User: The target is a CarD family transcriptional regulator from Caldimicrobium.

Target sequence: MFKIGDVVVYPGCGIGRILSIEEKVIEGKTFKTYIFKLLDSETEFFIPLDSIHRVGLRPIISREEVERVYQILAQDEVHLPNGNWNKRYKEYTEKLKSGDIFVLATLLRELSEIAKTKPLSFGEKKIFERAKELLVKELSFCEDCTSEEIEIKVKELLNL

Starting minibinder: MSKLQKFLEKIKFESSKPSNIGFVDELIALVEAGGTEEQVKRVLKKDKENKKFAKKVLKKINQ

Expert: All structures and binding changes here are computed predictions for each variant, not measurements.

User: Is I28M/A29R/A33T expected to increase the binder's affinity for the target?

Expert: No; a large decrease is expected. In the binder's second helix, M28 keeps the contact with target R54, R29 adds a salt bridge to target D50, and T33 hydrogen-bonds to target K29. Binder L30, however, loses target F31. Larger, more polar residues may fit poorly where the alanines meet target F31 and P48. The start remains the running best.

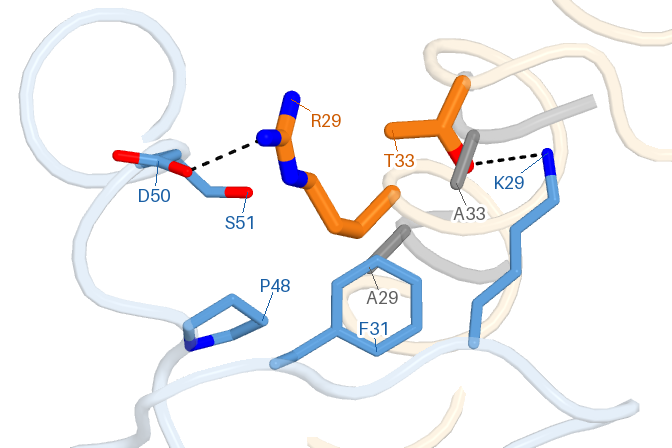
A29R and A33T near target K29, F31, P48 and D50, with old side chains gray, new ones orange and target residues blue. Dashes in these pictures mark polar contacts in a single prediction; a bond that most other predictions lack is treated as absent in the text.

User: Which direction does the affinity move with F13L/G22N?

Expert: Upward, in the prediction. L13, in the binder's first helix, touches target T93 and K97 as the phenylalanine did. In the second helix, G22 only grazes target F45 and F46, whereas N22 rests against Y10 and F45 and hydrogen-bonds to Y10 and the F46 backbone. An amide that both fills space and finds polar partners is the likelier cause, though the mutations come together. This design becomes the running best.

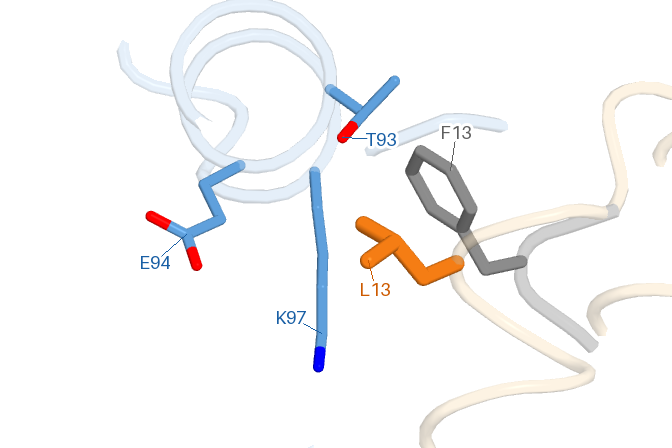
F13L beside target T93, E94 and K97.

User: Is L13P/P18N likely to hurt the interaction?

Expert: Yes, the prediction is that it does. Binder P13 keeps target K97 but loses T93, and proline can distort a helix. Binder N18 retains the contacts with target C13, L38 and F45 and adds a hydrogen bond to R130, but puts a polar group on a hydrophobic patch. Either could be responsible, and neither is kept.

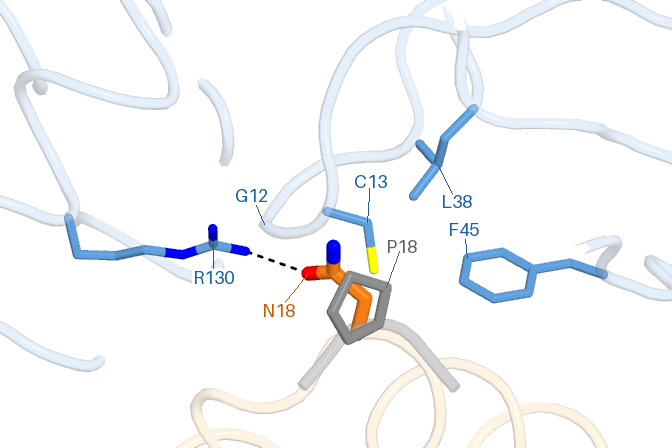
P18N among target C13, L38, F45 and R130.

User: If we make L13F/N22S/Q39S, do we lose affinity?

Expert: Yes, predicted affinity falls. Binder S22 still touches target F45 but loses the hydrogen bonds to Y10 and the F46 backbone, presumably because serine is too short. Binder F13 touches only target K97, while S39, in the third helix, stays against target E27. This supports asparagine at 22 without isolating it, and the running best stands.

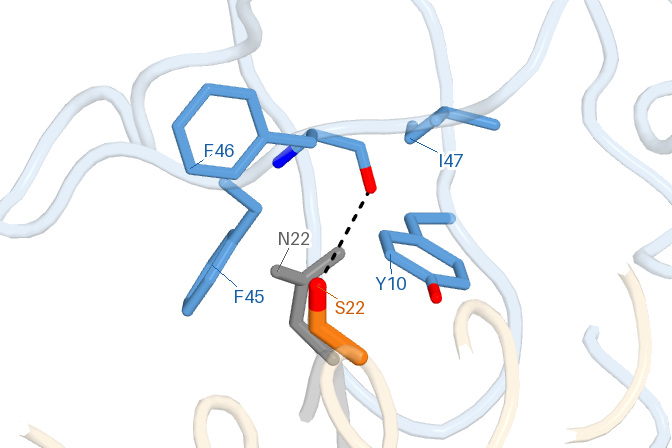
N22S near target Y10, F45 and F46.

User: Is Q5W/I28L expected to increase affinity?

Expert: No; essentially no change is expected. W5, in the binder's first helix, leans on target R54, which the glutamine hardly reaches, and binder L28 touches R54 as the isoleucine does. Binder E32 gains a hydrogen bond to target S51. The extra contact brings no evident benefit, so neither mutation is carried forward.

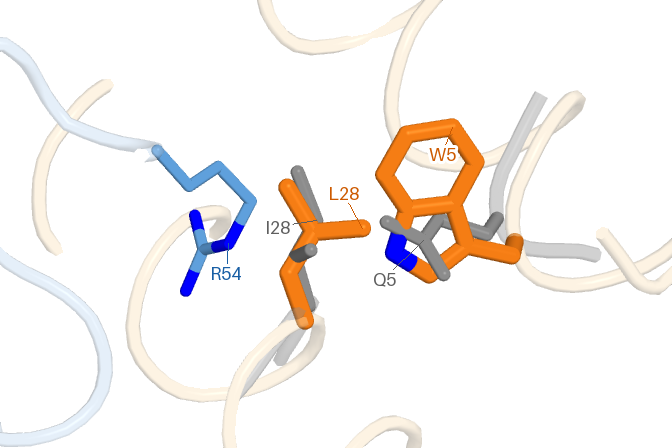
I28L and Q5W around target R54.

User: Which way does affinity move with E26I/I28L?

Expert: Nowhere; predicted affinity stays about level. Binder position 26 gives up its salt bridge with target K24 and only brushes target I26 and F46. Binder L30 loses target I26, while L28 keeps R54. The K24 salt bridge appears dispensable, perhaps because water competes well for such charges. The running best is unchanged.

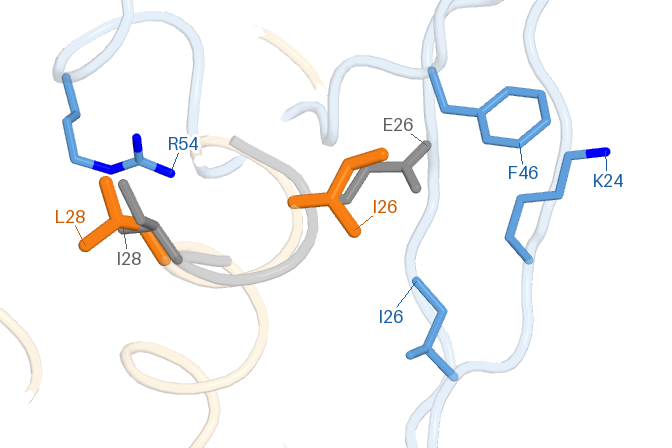
E26I and I28L with target K24, I26, F46 and R54.

User: Is Q5R/L13F/S16E likely to hurt the interaction?

Expert: No, the modelled interaction stays about the same. Binder R5 brings a like charge near target R54, F13 meets target T93 and E94 instead of T93 and K97, and the loop residue E16 makes only glancing contact. Phenylalanine at 13 seems tolerable, which points further toward position 22 in the earlier changes. Nothing is adopted.

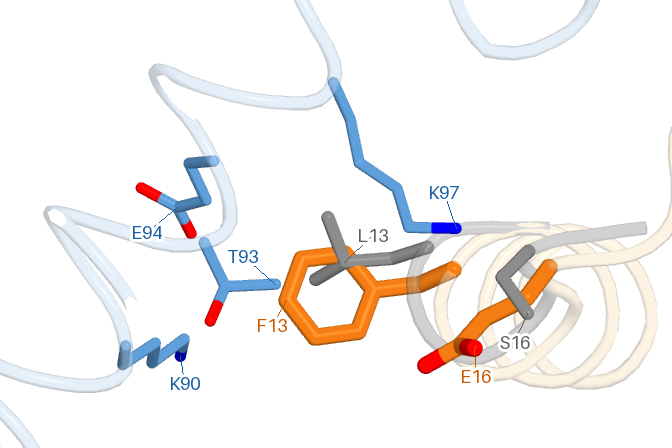
L13F and S16E near target T93, E94 and K97.

User: If we make P18A/E32D, do we lose affinity?

Expert: No, affinity is predicted to hold. Binder A18 loses target L38 but keeps C13 and F45, and binder L13 loses target K97. Binder D32 lies less closely along target R54 yet preserves the salt bridge. A small nonpolar residue at 18 and an acid at 32 seem sufficient, but the running best stays.

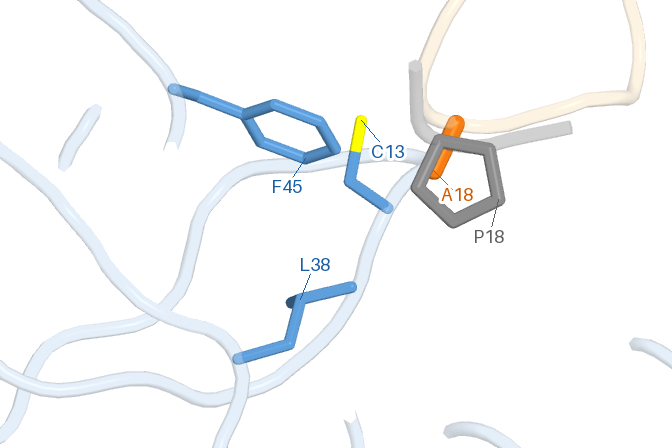
P18A against target C13, L38 and F45.

User: Is Q5W/G34Y/Q39Y expected to increase affinity?

Expert: No; a large decrease is expected. Binder W5 has no lasting contact, and Y39 stays on target E27. Y34, in the loop after the second helix, hydrogen-bonds to the backbone of target E27 and K29, while binder L30 shifts from those residues to target F31. The added contacts don't explain the drop. Possibly the loop needs a backbone shape that glycine adopts most easily. The design is set aside.

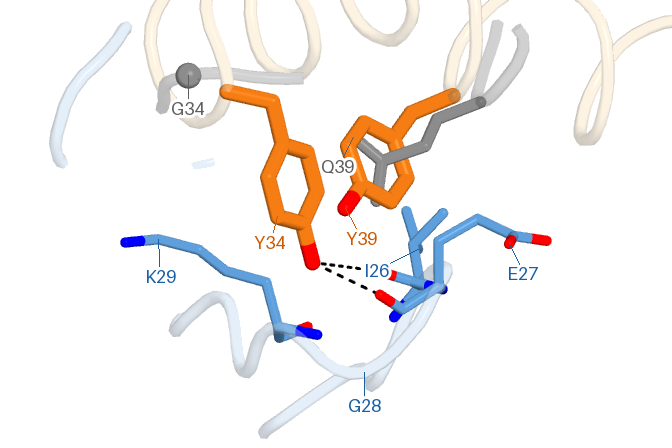
G34Y and Q39Y near target E27 and K29.

User: Which direction does affinity move with K12Y/S16E/L30M?

Expert: It stays put, by the prediction. Binder Y12 removes a like charge near target R54 and contacts K97. Binder E16 forms salt bridges with target K126 and R130 and a hydrogen bond to Y89. Meanwhile, binder M30 trades target I26 and K29 for F31, and binder V43 loses target E27. Gains and losses may cancel, and the running best remains.

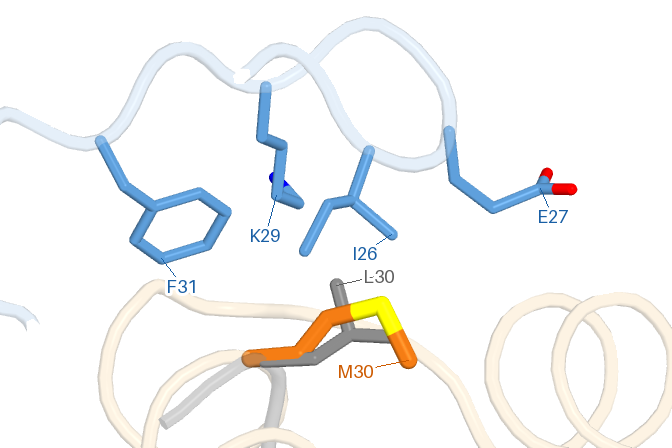
L30M among target I26, E27, K29 and F31.

User: Is L13Q/L30H/A33K likely to hurt the interaction?

Expert: Yes, it is predicted to hurt badly, and the binder can no longer be placed reliably. In the running best, L13 touches target T93 and K97, L30 touches target I26, E27 and K29, and A33 touches target F31. Making all of these polar plausibly removes needed hydrophobic contact, though the new contacts are unknown. None is kept.

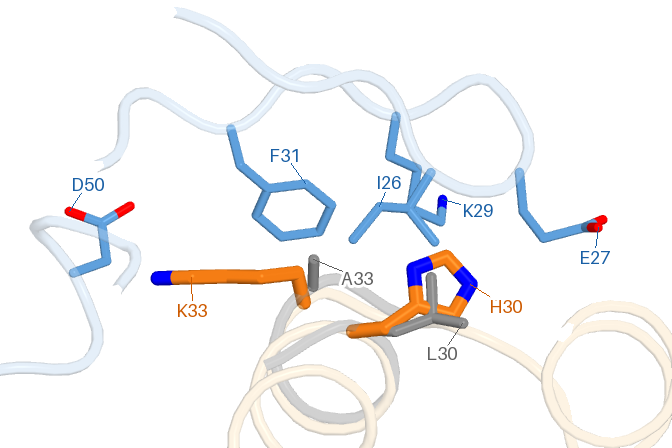
L30H and A33K laid onto the earlier design's pose, near target I26, E27, K29 and F31.

User: If we make Q5R/E9M/G34P, do we lose affinity?

Expert: Yes, predicted affinity falls sharply, with no trustworthy arrangement of the complex. Binder E9, in the first helix, can no longer form its salt bridge with target K97 as a methionine, and proline restricts the loop at 34, where glycine just skims target K29. Q5R is tolerated in an earlier design, so the other two are likelier causes. The running best stands.

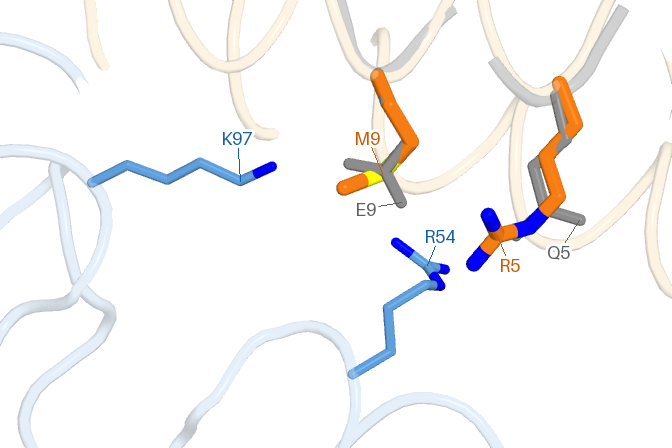
E9M and Q5R laid onto the earlier design's pose, near target R54 and K97.

User: Is E9R/K12L/A29V expected to increase affinity?

Expert: No; a large decrease is expected, and the binder's placement is again uncertain. K12L removes a positive charge near target R54, but E9R puts one where the binder pairs with target K97. Branched valine may also crowd target P48, where binder A29 sits. These are inferences from the old contacts, and the mutations are dropped.

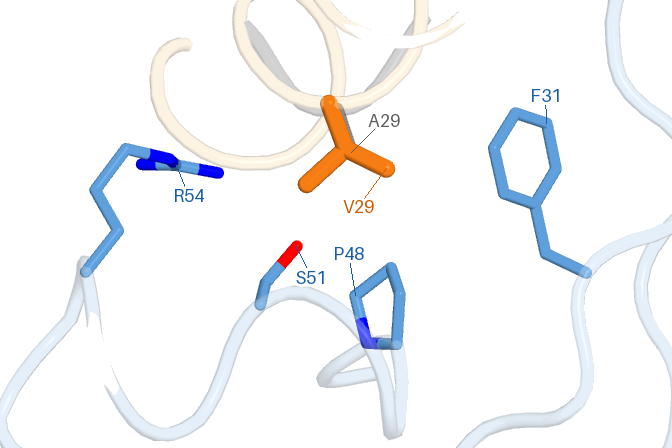
A29V laid onto the earlier design's pose, near target F31, P48, S51 and R54.

User: Which way does affinity move with E26D/E32S?

Expert: Downward, in the prediction. Binder D26 keeps the salt bridge with target K24 and touches target I26, but S32 loses target R54 entirely. Binder E9 moves over to R54, and contacts with target G12, C13 and T93 disappear. Since aspartate at 32 is tolerated, the missing charge there is the likelier cause. The running best is retained.

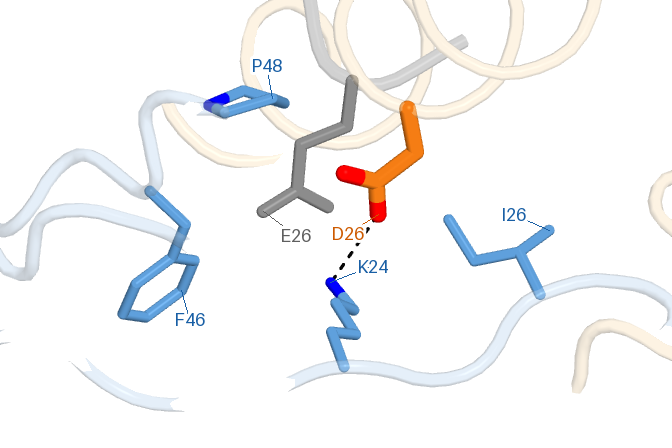
E26D near target K24, I26 and F46.

User: Is K17E/E26Q/Q39E likely to hurt the interaction?

Expert: No, the predicted interaction is about the same. Binder loop position 17 has no persistent contact either way. Binder Q26 exchanges the salt bridge with target K24 for contact with F46. Binder E39 pairs with target K29 but sits near the like-charged E27, effects that may offset each other. Nothing is carried forward.

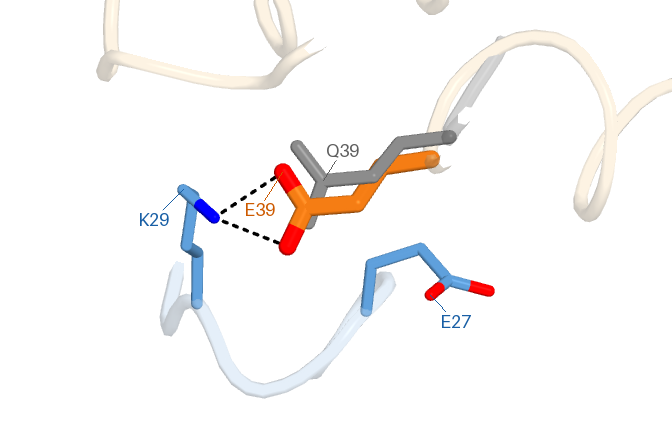
Q39E between target E27 and K29.

User: If we make S15A/S19T/E26I, do we lose affinity?

Expert: No, a gain is predicted. Binder loop position 15, previously without stable contact, now hydrogen-bonds through its backbone to target K97. So does binder L13, although its side chain leaves T93 and K97. Binder T19 settles against target F45, which the serine scarcely reaches, and binder I26 leaves target K24 for F46. More nonpolar surface against these rings plausibly helps, but E26I brings no gain alongside I28L, so it cannot be credited alone. This becomes the running best.

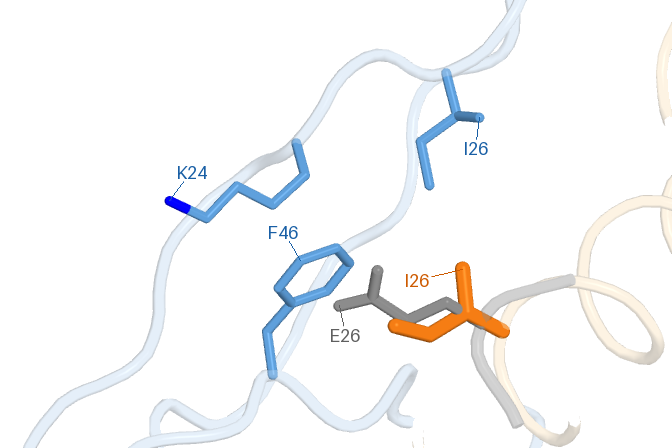
E26I near target K24, I26 and F46.

User: Which design is best overall?

Expert: The one carrying F13L/S15A/S19T/G22N/E26I. Its interface is modelled with confidence, and it is predicted to bind far better than the start.

Final sequence: MSKLQKFLEKIKLEASKPTNINFVDILIALVEAGGTEEQVKRVLKKDKENKKFAKKVLKKINQ

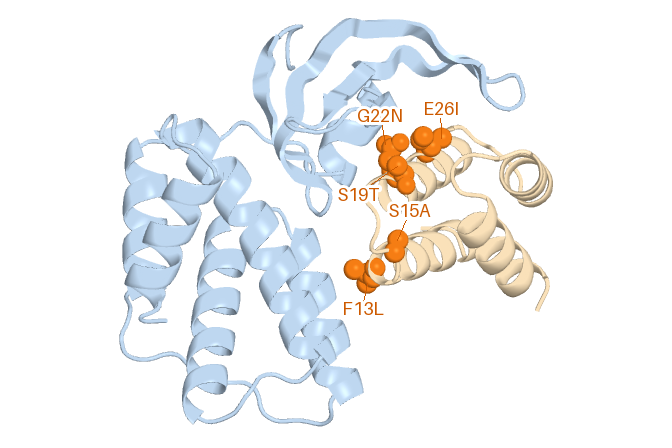
The whole final complex, with the target pale blue, the binder pale orange and side chains that differ from the start as orange spheres.

User: What does this target want from a binder?

Expert: The predictions favor an interface carried by the binder's second helix. At its center, N22 hydrogen-bonds to target Y10 and the F46 backbone, while the acids D25 and E32 pair with target R54. Around them, nonpolar surface is favored: proline or alanine at 18 and threonine at 19 against target F45, I21 against target C13, isoleucine at 26 against target F46, and isoleucine or leucine at 28 along R54. Alanines at 29 and 33 suit target P48 and F31, with leucine or methionine at 30. At the edges, binder L13 and A15 offer their backbones to target K97, and Q39, R42 and V43 meet target E27.

The predictions argue against enlarging binder A29 or A33, replacing G34 or E9, putting proline or glutamine at 13, shortening N22 or removing the charge at 32, though each of these changes comes with other mutations. Extra hydrogen bonds and salt bridges around the rim do not by themselves promise stronger predicted binding.